Changing a nanobody against a DUF3368 protein

The target is a DUF3368 domain-containing protein from Euryarchaeota.

Target sequence: MLVFDATPLIYLAKVGKLHLIGNISEKKVIPASVFEEVVVKGKEAGKTDALIIERLIEQGVFQVTEVKETDAHRELMKNKKLSKADVEVLALAKVEDGFAIVDEDYARWVAEVEDIKCGGTIYLIFSLLEKGVITKREAREIVDGIIEKGWFCSTDLYARILRRLEEKYH

Starting nanobody, numbered sequentially along the chain: QVQLQESGGGLVQAGGSLRLSCAASGSSPIIIRMGWYRQAPGKEREFVAAIDFLGFTSYADSVKGRFTISRDNAKNTVYLQMNSLKPEDTAVYYCAVYFMPRSTKKYWGQGTQVTVSS

Predicted starting complex, target first:
């Protein structure tokens, strides 16, 4: 199970590539609080990425899920630096032994401490590359496209992504 | 099947150093993350350090500045350099990995004992 935060959904939609995530075999889940943010509020703000995300949900590529209160959810709620959306993403990933798809550094660090598997937007791009859904050139174009649309990428991160793209997958 | 081979544990005096190794072998999926966890008697397993497929590192606050995680991609091996060891670092140290895109599963090593005497 892949549990999605808002940022990966938004930026892959903005570059017109979110539909490619349908080629990943794992169940793809959007917590209700993330859906509220990216679809409901996004549509109210007139954002075209919100319509793309909504359509993919309607097509069954993503499933919206209410997050049940568990022991993991209650413990994560104690962390005042986590948003409700972060707590829902991390708690669901922990209970389902799945992946939290998050880009935000603090949420990723909490995942490490809580023994929750995590990856970001770059994880998704490299997953598509390994499956042969996209070429190395296409992966580079997606990375550059999301940065152009406002996805934050430090010079150090960009250099590491490019280096990793040049490595052989055998 | 993924196999993890841990080594480098042992007995050391406080203030000393050890280097742990974890070699991953098996089918050739992309390793997303390799990390170290530890468990002292009567305590829960806790995070120590991790390194991701892009080479970014994370550390528990209790080991920052003393421990360094690194990886050798050619050997598919991760290292934990443990300096300025304290009796509180005494634990069984476990290597853990998870992979693209197969992984709904985290794989654990058998563990290696680290004992720090005062």
């Amino acid at each position: 199970m892949l549990v999605f935060d808002a940022t990966p959904l938004i930026y892959l939609a903005k570059v017109g590539k979110l539909h490619l995530i349908g080629n990943i075999s794992e169940k793809k889940v959007i917590p209700a609080s993330v859906f509220e943010e990216v679809v409901v509020k996004g549509k109210e703000a007139g954002k075209t990425d919100a319509l793309i995300i909504e359509r993919l949900i309607e097509q069954g590529v993503f499933q919206v899920t209410e997050v049940k209160e568990t022991d993991a959810h209650r413990e994560l709620m104690k962390n005042k630096k986590l948003s409700k959306a972060d707590v829902e993403v991390l708690a669901l990933a922990k209970v389902e032994d799945g992946f939290a798809i998050v880009d935000e550094d603090y949420a990723r660090w909490v995942a490490e401490v809580e023994d929750i598997k995590c990856g970001g937007t770059i994880y998704l791009i490299f997953s598509l590359l390994e499956k042969g859904v996209i070429t190395k050139r296409e992966a580079r174009e997606i990375v550059d496209g999301i940065i152009e649309k406002g996805w934050f990428c430090s010079t150090d991160l960009y250099a590491r992504i490019l280096r990793r793209l040049e490595e052989k997958y055998h | 099947q993924v196999q993890l081979q841990e080594s480098g544990g042992g007995l050391v005096q406080a203030g000393g150093s050890l280097r742990l190794s974890c070699a991953a072998s098996g089918s050739s999926p992309i390793i997303i993350r390799m990390g170290w966890y530890r468990q002292a008697p009567g305590k829960e397993r806790e995070f120590v350090a991790a390194i991701d497929f892009l080479g970014f590192t994370s550390y528990a606050d209790s080991v920052k500045g003393r421990f360094t995680i690194s990886r050798d991609n050619a050997k598919n091996t991760v290292y934990l350099q443990m300096n300025s060891l304290k009796p509180e670092d005494t634990a069984v140290y476990y290597c853990a990995v998870y992979f693209m895109p197969r992984s709904t599963k985290k794989y654990w090593g058998q563990g290696t004992q680290v004992t720090v005497s005062s």

All structures here are computed, and each effect on binding is a model's judgment of the interface rather than a measurement.

Step 1. In the binder's CDR2, L54 packs against target R160, I161 and R164, and F56 against target L157 and R160. What does L54S/F56N do?

Prediction: Binding is much weaker, and the model cannot place the binder reliably. Small polar side chains probably fail to cover this patch of aliphatic residues and arginine stems.

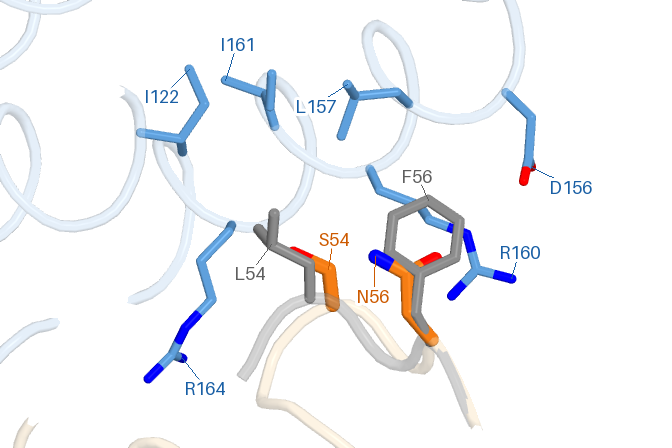
L54S/F56N near target L157, R160, I161 and R164, with old side chains gray, new ones orange and target residues blue. In every panel, a dashed line is a polar contact in that particular model; only those that persist from model to model count as bonds in the text.

Step 2. Also in CDR2, F53 rests on target I122, Y123 and F126, while G55 makes a backbone hydrogen bond to target R160. How does F53Q/G55P fare?

Prediction: The variant binds far worse, with no dependable pose. Glutamine gives up an aromatic ring and proline restricts the backbone, so either could be responsible.

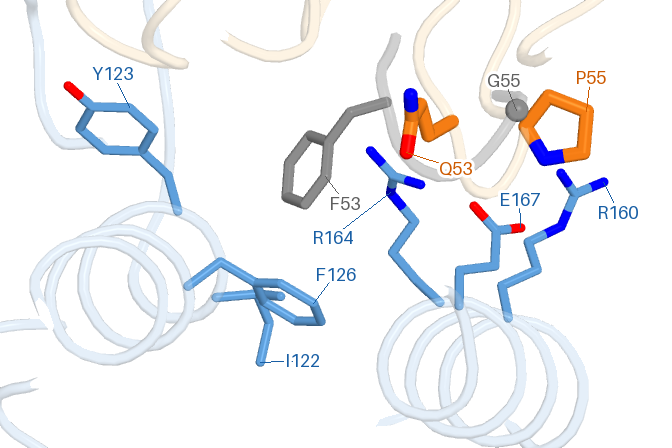
F53Q/G55P near target I122, Y123, F126 and R160.

Step 3. Binder P29, in CDR1, grazes target E130. Y98, in CDR3, packs against target F99 and K117 and hydrogen-bonds to the target's C118 backbone. What follows from P29K/Y98S?

Prediction: The modelled interface deteriorates badly, leaving the pose uncertain. Serine lacks tyrosine's reach and packing surface, a plausible cause, although P29K may contribute.

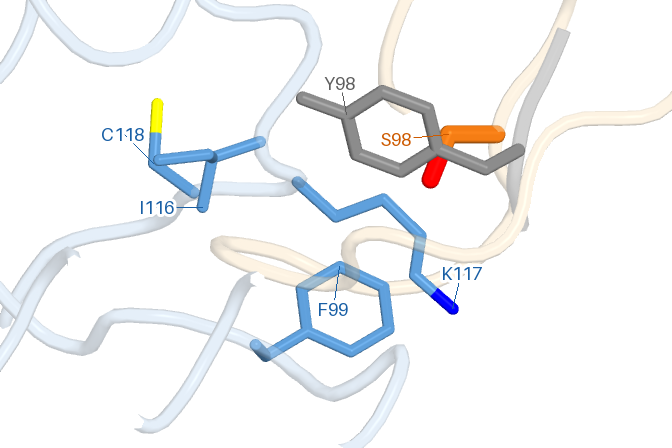
Y98S near target F99, K117 and C118.

Step 4. Binder F56 covers target L157 and R160, and M100, in CDR3, lies against target Y123. Does F56D/M100V help or hurt?

Prediction: It is expected to hurt greatly, and no trustworthy pose emerges. Aspartate could in principle pair with the arginine, but it offers little to the leucine, and valine shortens the reach of CDR3.

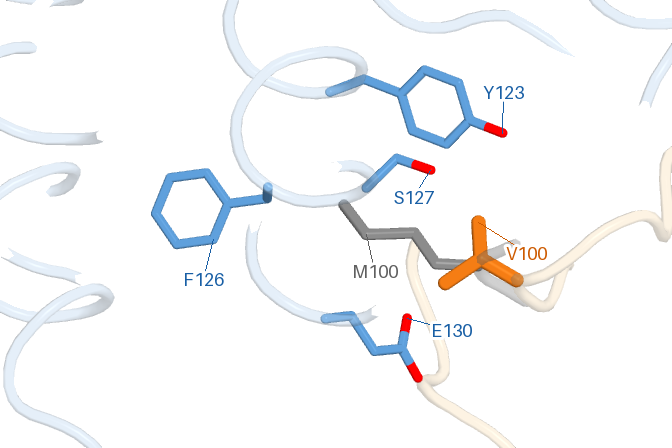
M100V near target Y123, F126, S127 and E130.

Step 5. In CDR3, P101 contacts target E130 and K131, while K106 forms a salt bridge with target D115 and leans on target K117. What about P101I/K106L?

Prediction: Binding is far less likely, and the model settles on no clear arrangement. Leucine cannot keep the salt bridge, and removing proline may also reshape the loop.

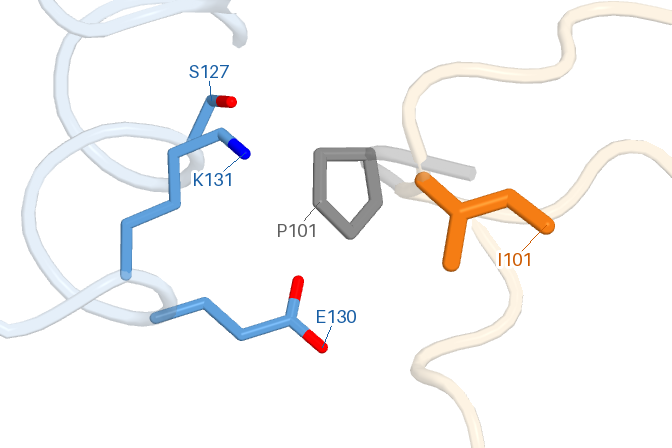
P101I near target S127, E130 and K131.

Step 6. Binder Y98 hydrogen-bonds to the backbone of target C118, and binder K106 pairs with target D115. How does Y98F/K106L compare with the best design so far?

Prediction: It binds much worse and has no reliable pose. The ring survives, but the hydroxyl and the positive charge are gone, suggesting that hydrophobic bulk alone is insufficient here.

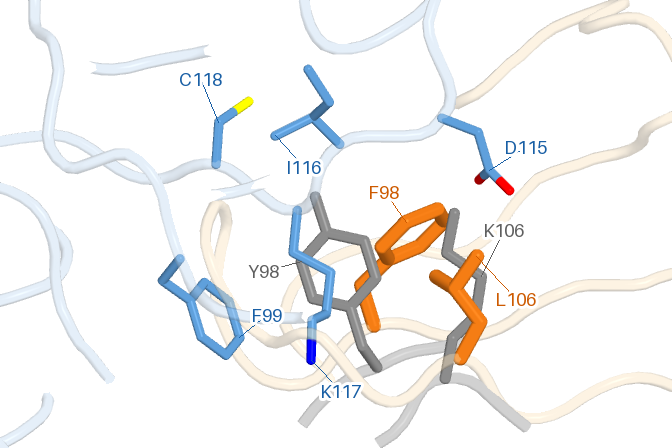
Y98F/K106L near target F99, D115, K117 and C118.

Step 7. A50 in CDR2 only brushes target E112, as K105 in CDR3 does target K117. What is the effect of A50L/K105L?

Prediction: Binding weakens sharply, with no credible placement. The old contacts are too light to explain this, though leucine may crowd the space at binder position 50.

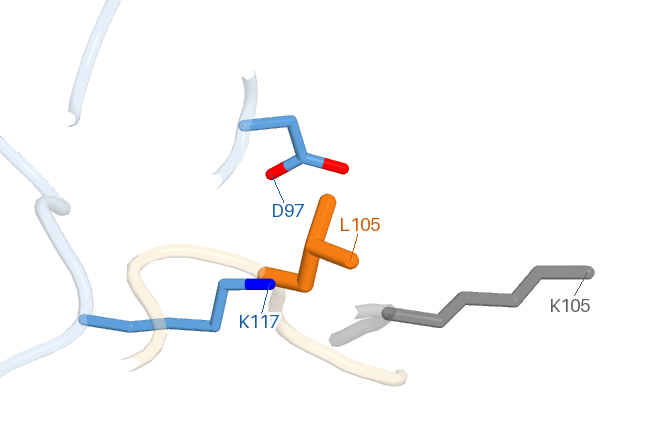
K105L near target D97 and K117.

Step 8. S28 in CDR1 and D52 in CDR2 have marginal contacts with target H170 and R108, respectively. What happens with S28R/D52Q?

Prediction: The variant is much less likely to bind, and its pose is unresolved. Losing a negative charge near the target arginine may matter, but the contacts give no firm explanation. The starting nanobody remains the best design so far.

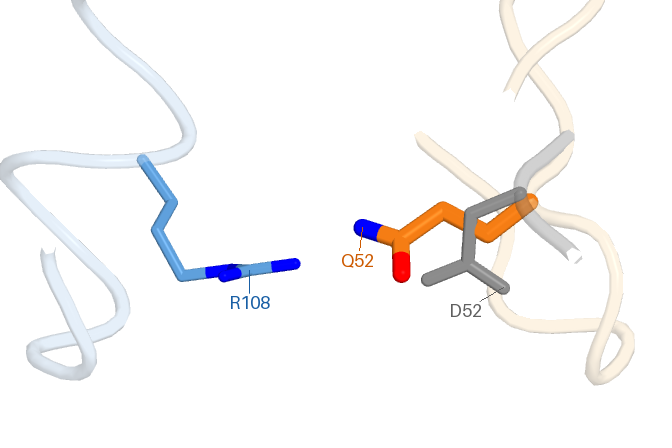
D52Q near target R108.

Step 9. Binder P29 skims target E130, and S58, in CDR2, skims target E112. How does P29F/S58Y turn out?

Prediction: Binding is much stronger, and both changes are carried forward. Binder F29 packs on target E130, while Y58 hydrogen-bonds to target R108 and packs against target W109 and E112. The backbone of binder Y59 also gains a hydrogen bond to that tryptophan. The rings probably fill unused space, though their contributions cannot be separated.

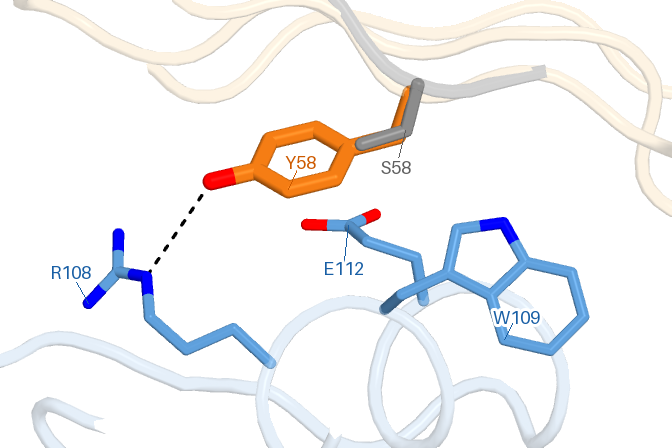
S58Y near target R108, W109 and E112.

Step 10. In the new best design, binder Y98 still contacts target F99, K117 and C118, and P101 now lies against target L2. What does Y98W/P101V do?

Prediction: The interface deteriorates severely, and the model finds no convincing pose. Tryptophan may fit tyrosine's site poorly, and valine may alter the loop.

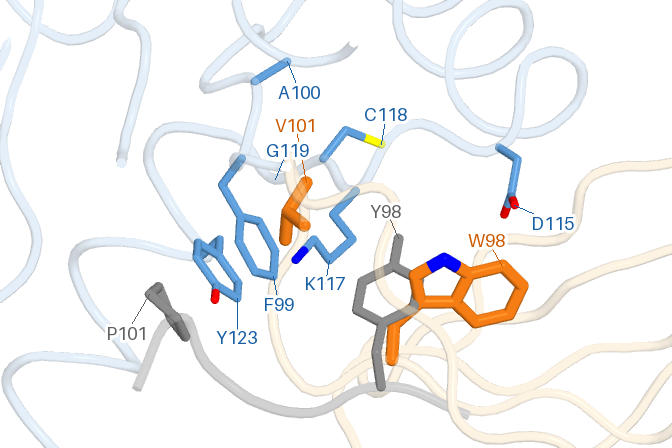
Y98W/P101V near target F99, K117, C118 and Y123.

Step 11. Further along CDR3 from Y98, T104 makes a backbone hydrogen bond to target K117. What comes of Y98W/T104Y?

Prediction: This pair binds worse. Binder Y104 keeps the backbone bond, packs on target L2, E26 and F99, and hydrogen-bonds to target Y123. However, W98 retains only the packing on target K117, and binder Y59 loses its bond to target W109. Those losses apparently outweigh the gains.

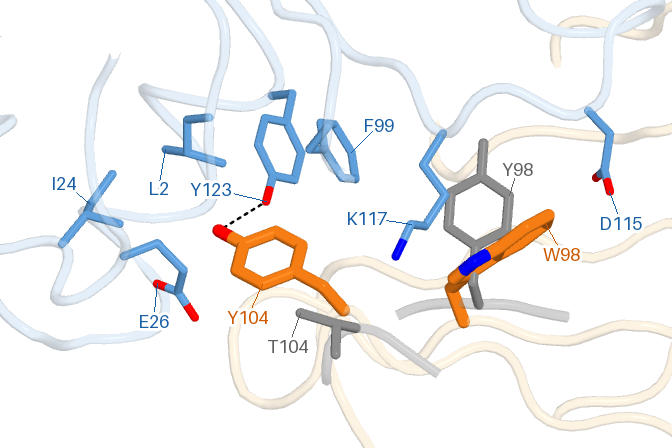
Y98W/T104Y near target L2, E26, F99, K117 and Y123.

Step 12. In CDR1, I30 packs on target E130 and Y169, with backbone hydrogen bonds to target E130 and R164. Binder R33 forms a salt bridge with target E112 and bonds to the target's C118 backbone, but sits near the like-charged target R108. Does I30T/R33T help or hurt?

Prediction: It is expected to help greatly, and both changes are kept. Binder T30 retains the backbone bond to target E130 and adds a side-chain bond, while T33 hardly reaches target E112. Binder A50 now packs on that glutamate, framework Y37 shifts its hydrogen bond from target D115 to the E112 backbone, and framework R45 pairs with D115. Relief of charge repulsion and a polar partner for E130 may both contribute.

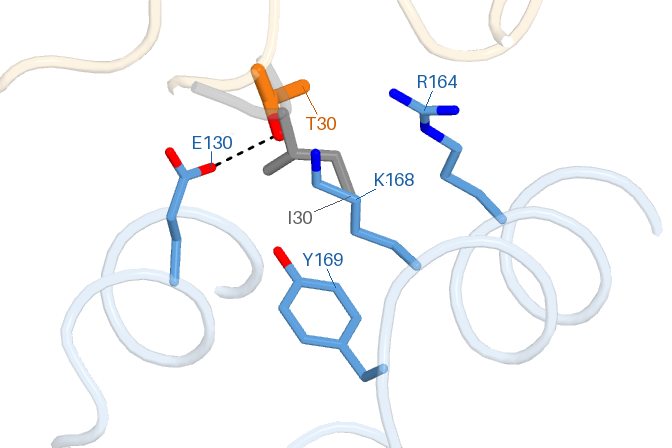
I30T near target E130, R164 and Y169.

Step 13. Binder T104 packs on target E26 and bonds through its backbone to target K117, while K106 pairs with target D115. How does T104K/K106Q fare?

Prediction: Binding is far weaker. Binder K104 only grazes target D115, Q106 has no lasting contact, and the new interactions of binder Y37, R45 and A50 disappear. A lysine moved along the loop apparently cannot replace the original salt bridge.

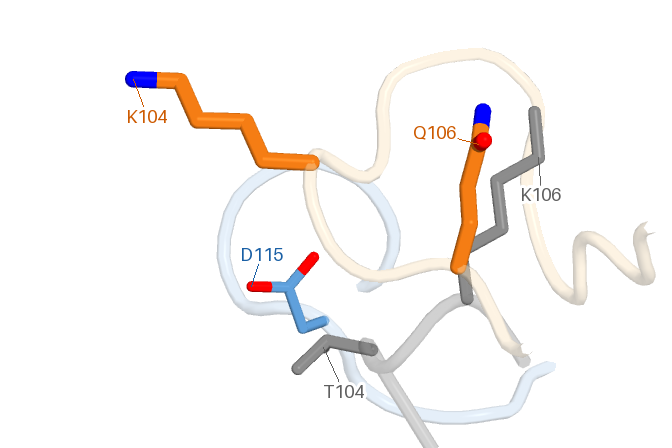
T104K/K106Q near target D115.

Step 14. Binder T33 is at the fringe of target E112, and P101 now rests on target S127. What is the effect of T33H/P101N?

Prediction: Binding is about the same, so neither change is kept. Binder H33 hydrogen-bonds to target E112, and N101 bonds to target S127 and packs on target K131. Meanwhile binder Y37, A50 and Y98 lose interactions with E112, which may cancel the benefit.

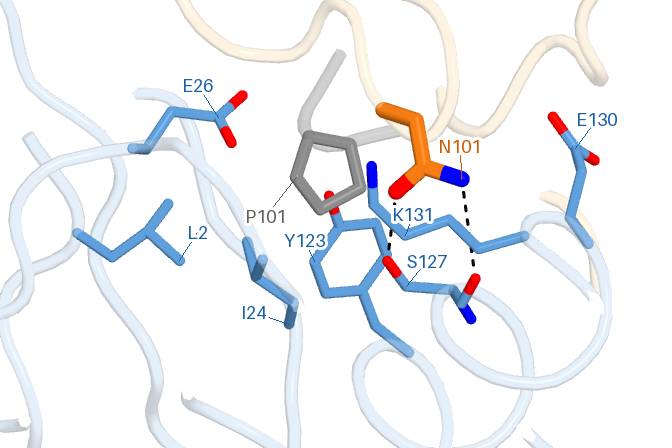
P101N near target S127 and K131.

Step 15. Binder Y58 engages target R108, W109 and E112, and M100 packs against target Y123, F126 and E130. What about Y58T/M100Y?

Prediction: The modelled interface deteriorates. Binder T58 still touches target W109 and E112 but loses R108, and Y37 loses its bond to E112. Binder Y100 leaves target F126 and E130 for E26, F99 and S127, while staying on Y123. Either the shorter reach at position 58 or this shift could be the cause.

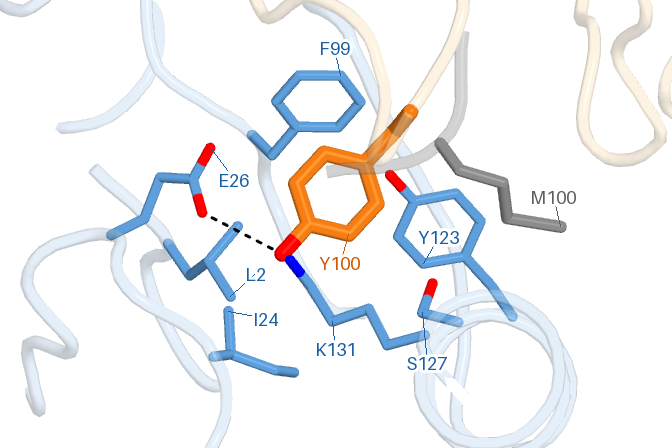
M100Y near target E26, F99, Y123 and S127.

Step 16. In CDR3, P101 lies on target S127 and S103 just reaches target E26. What follows from P101L/S103P?

Prediction: The variant binds better and becomes the best design so far. Binder L101 packs on target E130 and K131, and P103 on target L2, E26 and F99. Binder T104 trades target E26 and K117 for G98. The relocated proline may shape the loop so that both new side chains find packing surfaces.

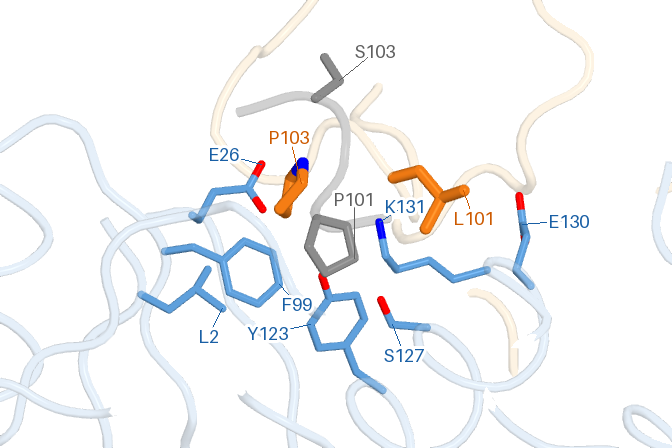
P101L/S103P near target L2, E26, F99, E130 and K131.

Step 17. Binder M100 now packs against target Y123, F126, S127 and E130, with a backbone hydrogen bond to Y123. Binder K105 lightly contacts target K117. What does M100I/K105N do?

Prediction: Binding is essentially unchanged, and the pair is set aside. Binder I100 reproduces methionine's contacts, N105 makes no persistent ones, and T104 regains its bond to target K117. Isoleucine seems an adequate hydrophobic substitute.

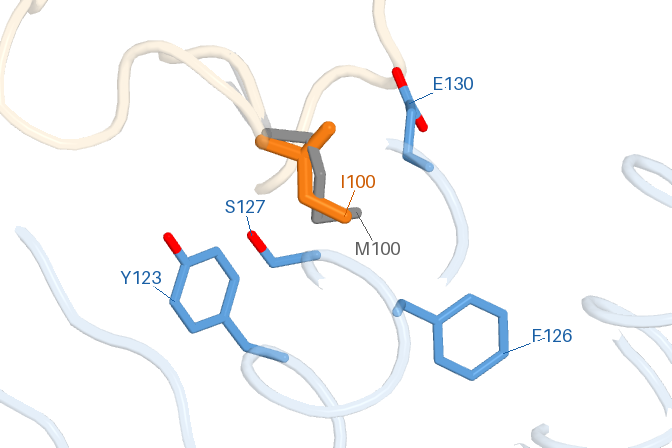
M100I near target Y123, F126, S127 and E130.

Step 18. Binder D52 now forms a salt bridge with target R108, and F56 covers target L157 and R160. How does D52E/F56W compare?

Prediction: It is about as likely to bind, and is not adopted. Binder E52 makes only faint contact with target R108, and W56 packs on target R160 but loses L157. The contacts do not explain why these losses cost so little, though an acid and an aromatic ring remain.

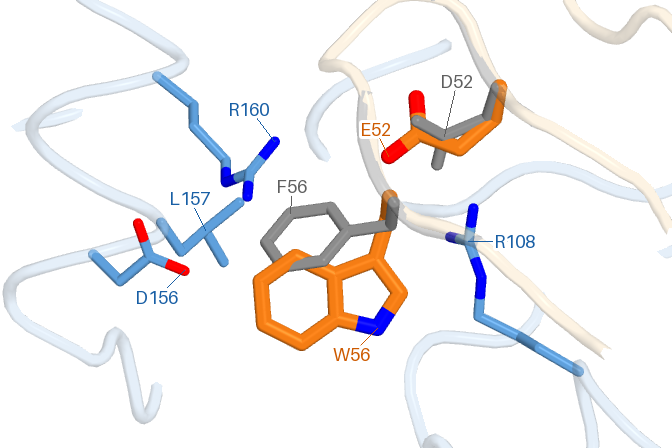
D52E/F56W near target R108, L157 and R160.

The best design overall comes from step 16. It carries P29F/I30T/R33T/S58Y/P101L/S103P and is predicted to bind far better than the starting nanobody, with a confidently modelled interface.

Final sequence: QVQLQESGGGLVQAGGSLRLSCAASGSSFTIITMGWYRQAPGKEREFVAAIDFLGFTYYADSVKGRFTISRDNAKNTVYLQMNSLKPEDTAVYYCAVYFMLRPTKKYWGQGTQVTVSS

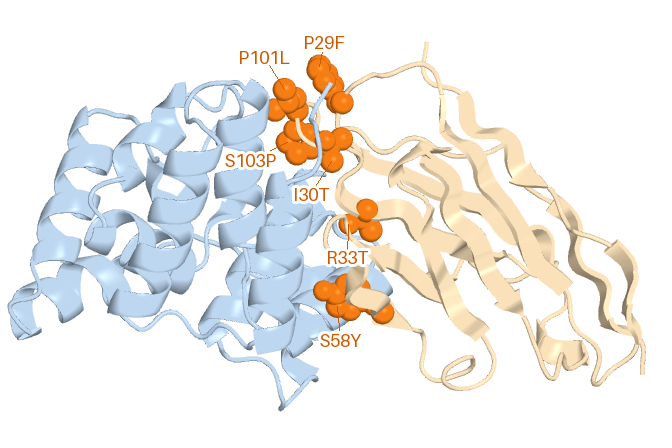
The final complex, with the target pale blue, the binder pale orange and the changed side chains as orange spheres.

Because the changes came in pairs, what this target wants at any single position is an inference. The predictions favor a hydrophobic CDR2, with binder F53, L54 and an aromatic residue at 56 covering the target patch of I122, Y123, F126, L157, R160 and I161, and G55 bonding to R160. Near target R108, W109 and E112, they favor tyrosine at binder position 58, an acid at 52, a small residue at 50 and threonine or histidine at 33. Binder T30 supplies a polar partner for target E130.

In CDR3, the predictions favor Y98 for its packing and its bond to target C118, methionine or isoleucine at 100, L101 together with P103, and K106 opposite target D115. They argue against making the CDR2 hydrophobic residues polar, replacing Y98, removing the charge at 106, or adding contacts at the expense of established ones.